A protein surface that mixes charged side chains, exposed backbone and small hydrophobic patches poses a chemical problem: a binder has to cover the greasy parts while replacing the hydrogen bonds that the polar parts make with water. The target here, a fluoroacetyl-CoA-specific thioesterase-like domain-containing protein from Bacteroidota, presents such a surface to an antibody Fv.

Target sequence: MIVTAHNTAIAMGSGDLSVFATPAMIALMEKAAMELAAQYCEPGQTTVGTRVNVDHKRATAVGIEVEARAELVSQEGRKLTFRVVATDERGEIGSGEHDRFIVDREKFMSKL

Starting Fv: VH: QVQLKESGPGLVAPSQSLSITCTVSGFSLEDWNVNWIRQPPGKGLEWLGMIDWFGKTTYNSALKSRLSITKDNSKSQVFLKMNSLQTDDTARYYCARLDNVTPKVSYFGYWGQGTLVTVSA VL: DIQMTQTTSSLSASLGDRVTISCRASHDIKGYLNWYQQKPDGTLKLLIYYASSLQSGVPSRFSGSGSGTDYSLTISNLEQEDVATYFCQQSYSKQFTFGGGTKLEIK

Modelled complex:
């Protein structure tokens, strides 16, 4: 994705600088993990995010391309743990861990 | 600590039904899959079926018509029922938890001690 | 269904020996193969998962290898406590199947 004026810290209210927002980086990382997790789900299943523990190590300017990728590192019952990394053209900008749980779609929504 | 323990009838007459209970501790049946495996005397291991964390069952295709696996999450119990017993159903019956490193890399990480069931007149 | 074959049903060896137990699958199982030890009292435990990964708490004298359809378990420096029957099991298919077992005895 490209960093825009809409996903900067000032625009999202997470800071006062016009740089790629930490929450936007986290959303990009979670999207990568969610898409990978979907490959392991049976029909009627999905995953929900339950934990994010990441560092945002370097700022990225508006107009620069950023991307995230996820690697599944472990499973404990219904819990999946991912390593997540975000990069821009100069390399890594953030990394850490993300947990997701496998849930039944209908059952999860019925308990809201 | 993770534990599984089978409890069964010991001796059952032919044509009757078998009921075995697996009582688990140290983990939730809502988060883990439990399997049944049997071993006839002097023979190898045969997987019978699994009940997953959502209660969905998968059975050995050769035995499917005679098997029913259910569970009670609140009691930490999994139940095996097998109908129309014959003498060749004599075996040690085990329950085991399916563990994963990833969704595709799985194994039976924890086993009960097994319970002997003899089918004899 | 995927058939698992352990052609050696029993094996006799001396303390300190290195033994190899073979397992063959009827189809390529992509390394999704596990090894279990069954003691004489009937208790079972996992030794090796995913062809070659050693389970926590298992002595390093146990190792696994293989790919495709051919797999093996190796026990180096055989000890008395290794008297057991060894089973391979494939987890490639949801119809889990086991090999017939290889009983190991000490001379």

All structures and binding effects described here are inferred by computation, not observed in experiments. Binder residues are labeled heavy or light and numbered sequentially along each chain, without an antibody numbering scheme.

At the start, CDR-H1 and CDR-H2 gather around the target loop containing Gly77 and Arg78. CDR-H3 lies against target Tyr40 and the strand bearing Leu72 and Gln75, while heavy Lys56 and light Lys94 form salt bridges with target Glu42. Each mutant is built on the running best, initially this Fv, and compared with it.

## Mutant 1: heavy T102P/light G31N

Heavy Thr102 in CDR-H3 rests against target Leu72, while light Gly31 in CDR-L1 has no steady target contact. With proline and asparagine in their places, predicted affinity rises, and both are carried forward.

Heavy Pro102 spans target Leu72, Val73 and Ser74, and heavy Lys104 gains a hydrogen bond to the backbone of target Gln39. Heavy Val101 loses its backbone hydrogen bond with target Gln75, and heavy Pro103 loses some packing. Proline may shape the loop to fit the strand, but the two mutations' contributions cannot be separated.

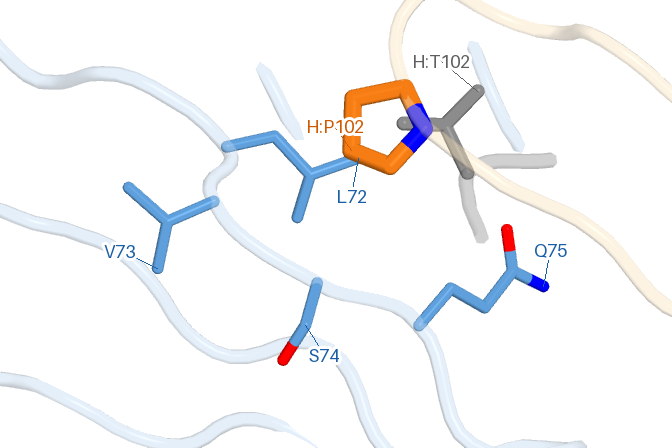
Heavy T102P beside target Leu72 through Gln75, with the old side chain gray, the new one orange and target residues blue. These views use one predicted model apiece and draw its polar contacts as dashes; a bond that most other predictions lack is treated as absent in the text.

## Mutant 2: heavy F54L/N100Y

Heavy Phe54 in CDR-H2 nestles among target Gln45, Arg78, Ile102, Val103 and Asp104, and heavy Asn100 in CDR-H3 touches target Gln75. Changing them to leucine and tyrosine is computed to be strongly unfavorable.

The complex cannot be modeled reliably. Leucine may cover the patch less well than a flat ring, or tyrosine may crowd its site. Neither is kept.

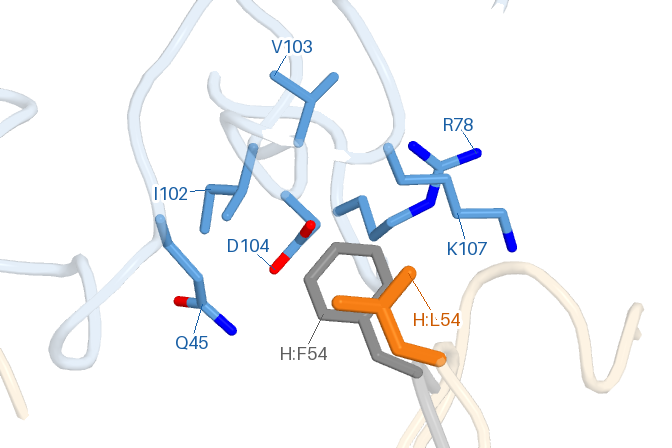
Heavy F54L among target Gln45, Arg78, Ile102, Val103, Asp104 and Lys107.

## Mutant 3: heavy D31W

Heavy Asp31 in CDR-H1 holds target Arg78 through a salt bridge and a hydrogen bond between their backbones. Tryptophan here is predicted to weaken binding greatly and is discarded.

No dependable binding geometry emerges. Removing the negative charge and adding a bulky ring probably both contribute.

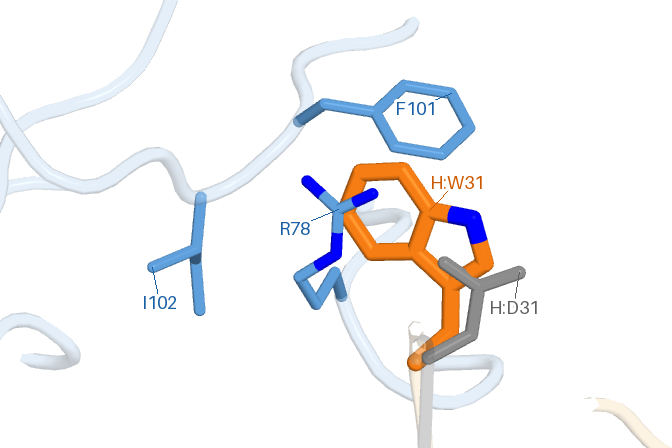
Heavy D31W, laid onto the earlier design's pose, near target Arg78, Phe101 and Ile102.

## Mutant 4: heavy P103V

Valine replaces heavy Pro103, a CDR-H3 residue that now only grazes target Tyr40. The mutant is a far poorer predicted binder, so proline stays.

Its placement on the target is uncertain, and so slight a contact does not explain the loss. Proline restricts backbone rotation and may hold its neighbors in position.

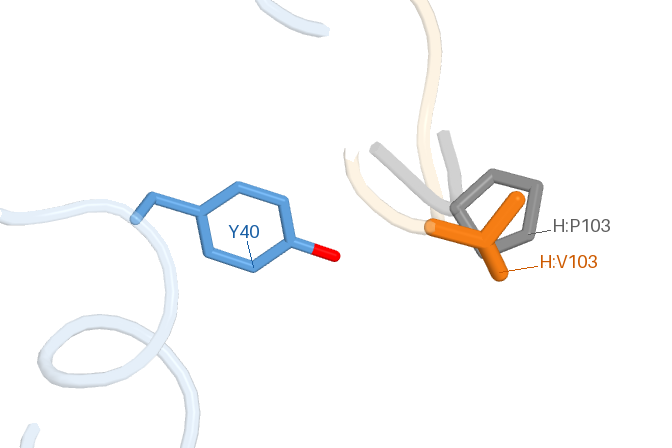
Heavy P103V next to target Tyr40.

## Mutant 5: heavy W32Y

Heavy Trp32 in CDR-H1 lies over target Glu76 and Gly77. When it becomes tyrosine, a smaller aromatic, predicted affinity falls sharply, and the running best stands.

The model yields no trustworthy contacts. Glycine leaves the target backbone exposed, and the broad indole of tryptophan may cover it in a way a single ring cannot.

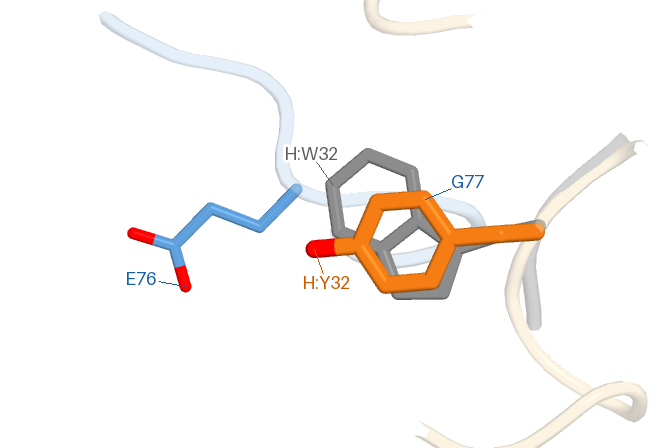
Heavy W32Y beside target Glu76 and Gly77.

## Mutant 6: heavy W53Y

The same exchange is made at heavy Trp53 in CDR-H2, which contacts target Gly77, Arg78 and Ile102. It is predicted to be advantageous, and this mutant becomes the running best.

Heavy Tyr53 retains only the packing against target Arg78, so the contacts do not explain the gain. A smaller ring may simply fit with less strain.

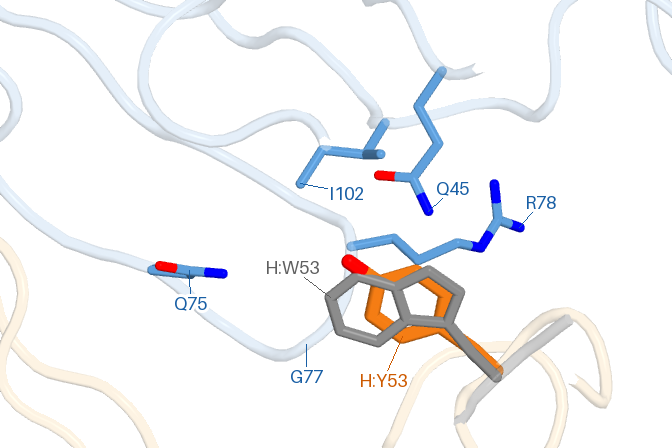
Heavy W53Y with target Gln45, Gln75, Gly77, Arg78 and Ile102.

## Mutant 7: heavy Y53D

Heavy Tyr53, leaning on target Arg78, becomes negatively charged aspartate. This is predicted to be severely damaging, and tyrosine is retained.

The Fv no longer takes up a well-defined position. Although an acid can pair with arginine, aspartate may lack the surface that a ring supplies here.

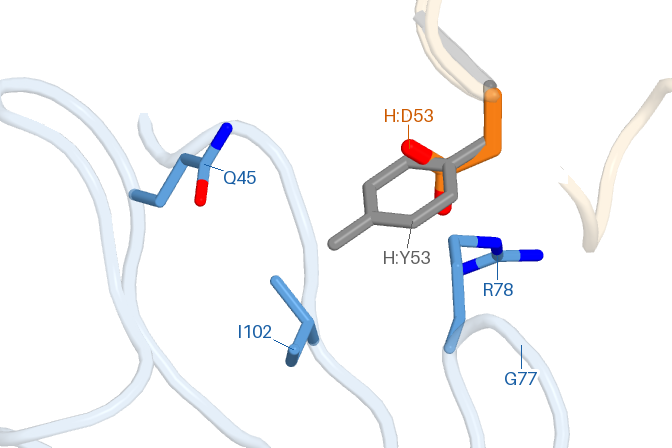
Heavy Y53D, superimposed on the earlier design's pose, with target Gln45, Gly77, Arg78 and Ile102.

## Mutant 8: heavy W32S/N100S

Serines replace heavy Trp32, which covers target Glu76 and Gly77, and heavy Asn100, which meets target Gln75. The pair is computed to be highly unfavorable and is dropped.

There is no reliable complex to inspect. Losing the indole is a plausible cause given mutant 5, though heavy N100S may contribute too.

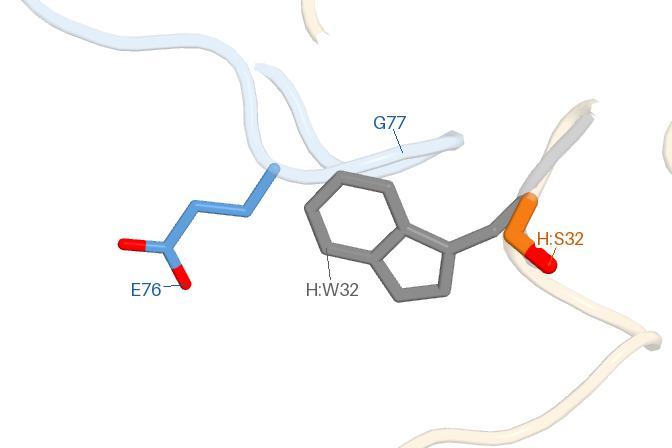
Heavy W32S, placed in the earlier design's pose, beside target Glu76 and Gly77.

## Mutant 9: heavy N100Q

Glutamine lengthens heavy Asn100, the neighbor of target Gln75, by one methylene group. The mutation is predicted to be tolerated, with essentially no change, and the running best stays as it is.

Heavy Gln100 keeps the packing and adds a hydrogen bond to target Gln75, while the backbone of heavy Pro103 loses one to target Tyr40. The two effects may cancel.

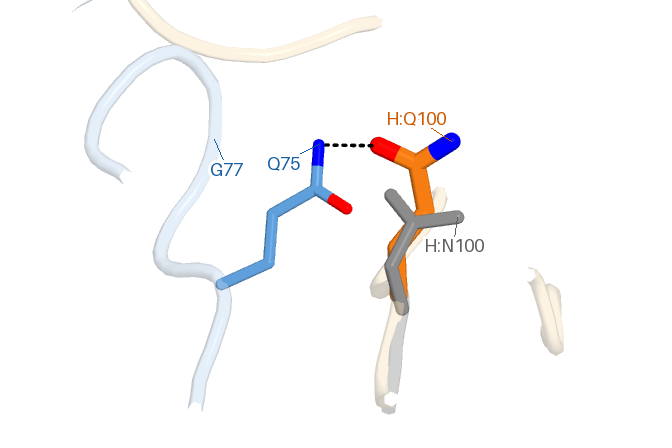
Heavy N100Q near target Gln75 and Gly77.

## Mutant 10: heavy N100Q/V101G

Glutamine again replaces heavy Asn100 beside target Gln75, now with glycine in place of heavy Val101, which has no stable target contact. Together they are predicted to strengthen binding, and both enter the running best.

Heavy Gln100 again hydrogen-bonds to target Gln75, and heavy Gly101 brushes target Tyr40 and Gln75. The hydrogen bonds from heavy Pro103 to target Tyr40 and heavy Lys104 to target Gln39 disappear. Comparison with mutant 9 credits the glycine, at least alongside glutamine; its flexibility may let the loop settle more comfortably.

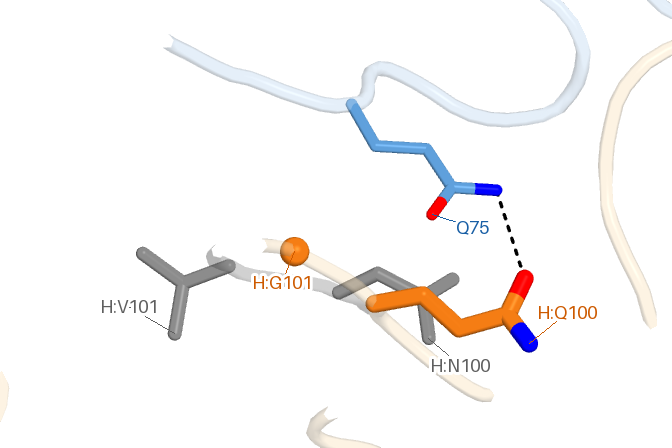
Heavy N100Q/V101G beside target Gln75.

## Mutant 11: heavy F54S/G101A

Serine replaces heavy Phe54 in the patch around target Ile102, and alanine replaces heavy Gly101, which skims target Tyr40 and Gln75. Predicted affinity falls steeply, and neither is adopted.

Neither new residue keeps a steady target contact. New hydrogen bonds from heavy Tyr53 to target Gln45 and heavy Lys104 to the target Gln39 backbone do not compensate. Lost aromatic packing is a likely cause, although alanine may also hinder the loop.

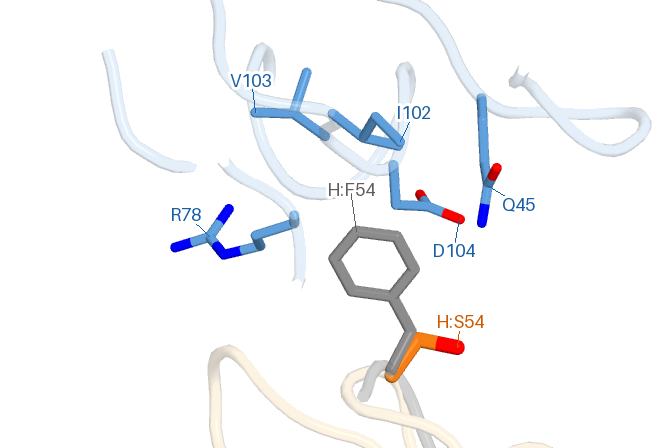
Heavy F54S with target Gln45, Arg78, Ile102, Val103 and Asp104.

## Mutant 12: heavy Y53E

Heavy Tyr53, now touching target Arg78 and Ile102, becomes glutamate, an acid with more reach than aspartate. The result is a much poorer predicted binder and is set aside.

Its binding geometry is again unresolved. With both acids faring badly, this position appears to need aromatic packing more than a countercharge for the arginine.

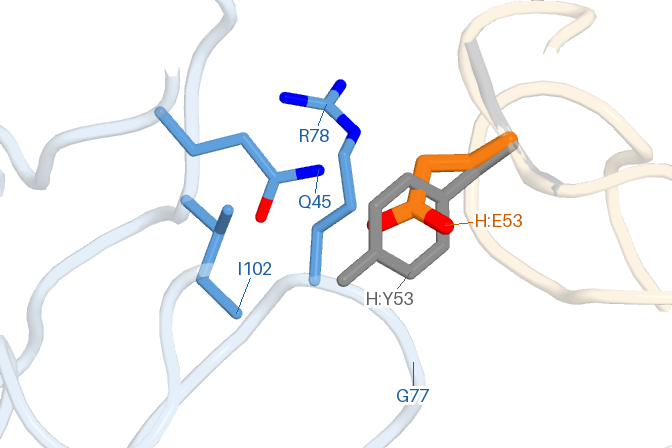
Heavy Y53E, overlaid on the earlier design's pose, with target Gln45, Gly77, Arg78 and Ile102.

## Mutant 13: heavy N33K

Heavy Asn33 in CDR-H1 makes no persistent contact with the target. Lysine here is computed to be favorable and joins the running best.

The lysine makes no steady contact either. However, heavy Tyr53 now packs against target Gly77 and hydrogen-bonds to its backbone, while heavy Gln100 loses its hydrogen bond to target Gln75. The benefit is probably indirect, perhaps through repositioning of neighboring loops.

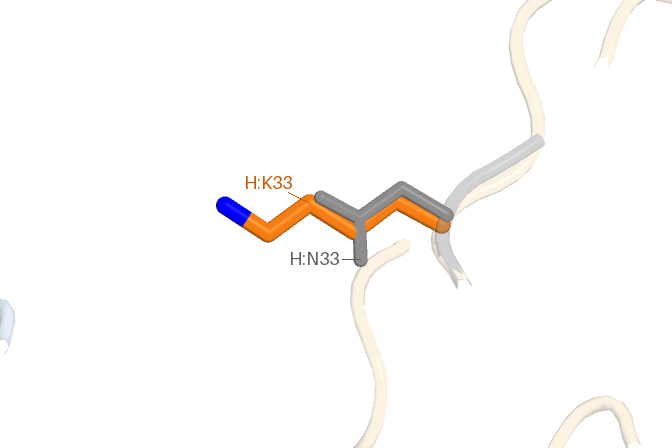
Heavy N33K, with no target residue close enough to be drawn.

## Mutant 14: heavy Y53W/G101A

Heavy Tyr53, hydrogen-bonded to target Gly77 and packed against it, Arg78 and Ile102, reverts to tryptophan. Heavy Gly101, lightly touching target Tyr40 and Gln75, becomes alanine. The combination is predicted to weaken binding and is not kept.

Tryptophan preserves the packing but loses the hydrogen bond, and alanine has no steady contact, although heavy Gln100 regains its bond to target Gln75. Either the missing hydroxyl or the less flexible loop could be responsible.

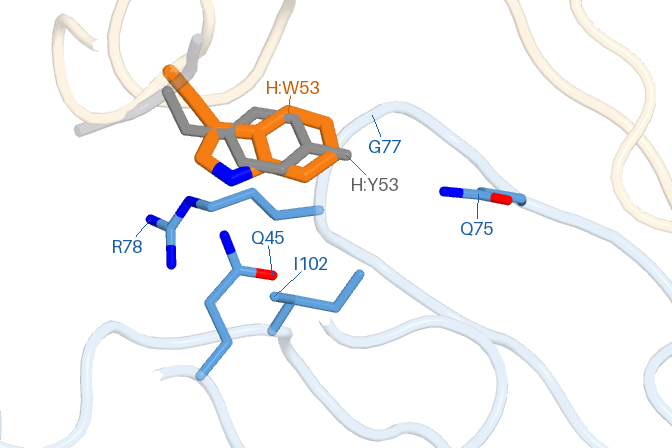
Heavy Y53W among target Gln45, Gln75, Gly77, Arg78 and Ile102.

## Mutant 15: heavy D31L

Heavy Asp31, the salt-bridge and backbone partner of target Arg78, becomes leucine, similarly branched but nonpolar. Predicted affinity falls, and aspartate remains.

Leucine keeps the backbone hydrogen bond and rests against the arginine, but the salt bridge is gone, and heavy Tyr53 loses its hold on target Gly77. Together with mutant 3, this suggests that hydrophobic contact cannot replace the charge pair.

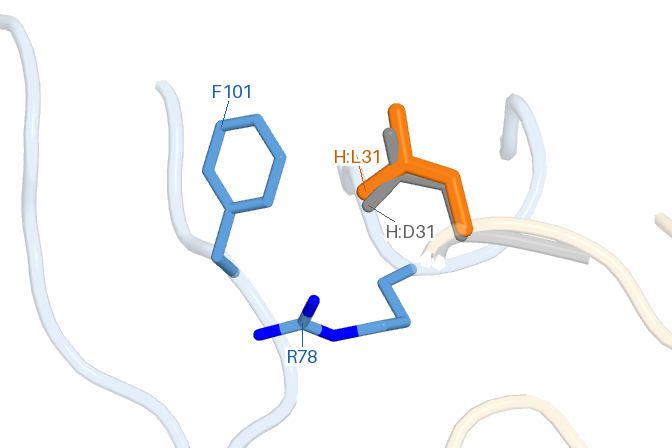
Heavy D31L near target Arg78 and Phe101.

## The resulting design

The overall best is mutant 13, which carries heavy N33K/W53Y/N100Q/V101G/T102P and light G31N. It is a far better predicted binder than the starting Fv, and its interface is modeled with confidence.

Final Fv: VH: QVQLKESGPGLVAPSQSLSITCTVSGFSLEDWKVNWIRQPPGKGLEWLGMIDYFGKTTYNSALKSRLSITKDNSKSQVFLKMNSLQTDDTARYYCARLDQGPPKVSYFGYWGQGTLVTVSA VL: DIQMTQTTSSLSASLGDRVTISCRASHDIKNYLNWYQQKPDGTLKLLIYYASSLQSGVPSRFSGSGSGTDYSLTISNLEQEDVATYFCQQSYSKQFTFGGGTKLEIK

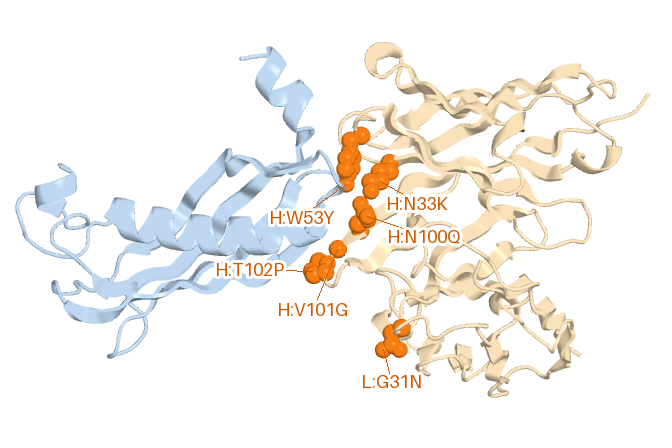
The whole final complex, with the target pale blue, the binder pale orange and side chains that differ from the start as orange spheres.

The predictions favor a binder that surrounds the target's Gly77 and Arg78 loop with aromatic rings and a well-placed acid. That means aspartate at heavy 31 for the salt bridge, tryptophan at heavy 32 over target Glu76 and Gly77, and tyrosine at heavy 53 for packing and a hydrogen bond to the backbone. Phenylalanine at heavy 54 also appears important, though it is only ever replaced alongside another mutation. The backbone of heavy Glu30 bonds to target Arg78 and light Lys94 pairs with target Glu42, but neither position is tested.

In CDR-H3, the favored loop has glutamine at heavy 100 against target Gln75, then glycine and two prolines, with heavy Pro102 along the target strand and heavy Lys104 against target Gln39 and Tyr40. Positions with little direct contact matter too, as heavy Lys33 and Pro103 show. The predictions argue against acids at heavy 53, hydrophobic replacements at heavy 31, smaller side chains at heavy 32 and probably 54, and trading the proline at heavy 103 for valine.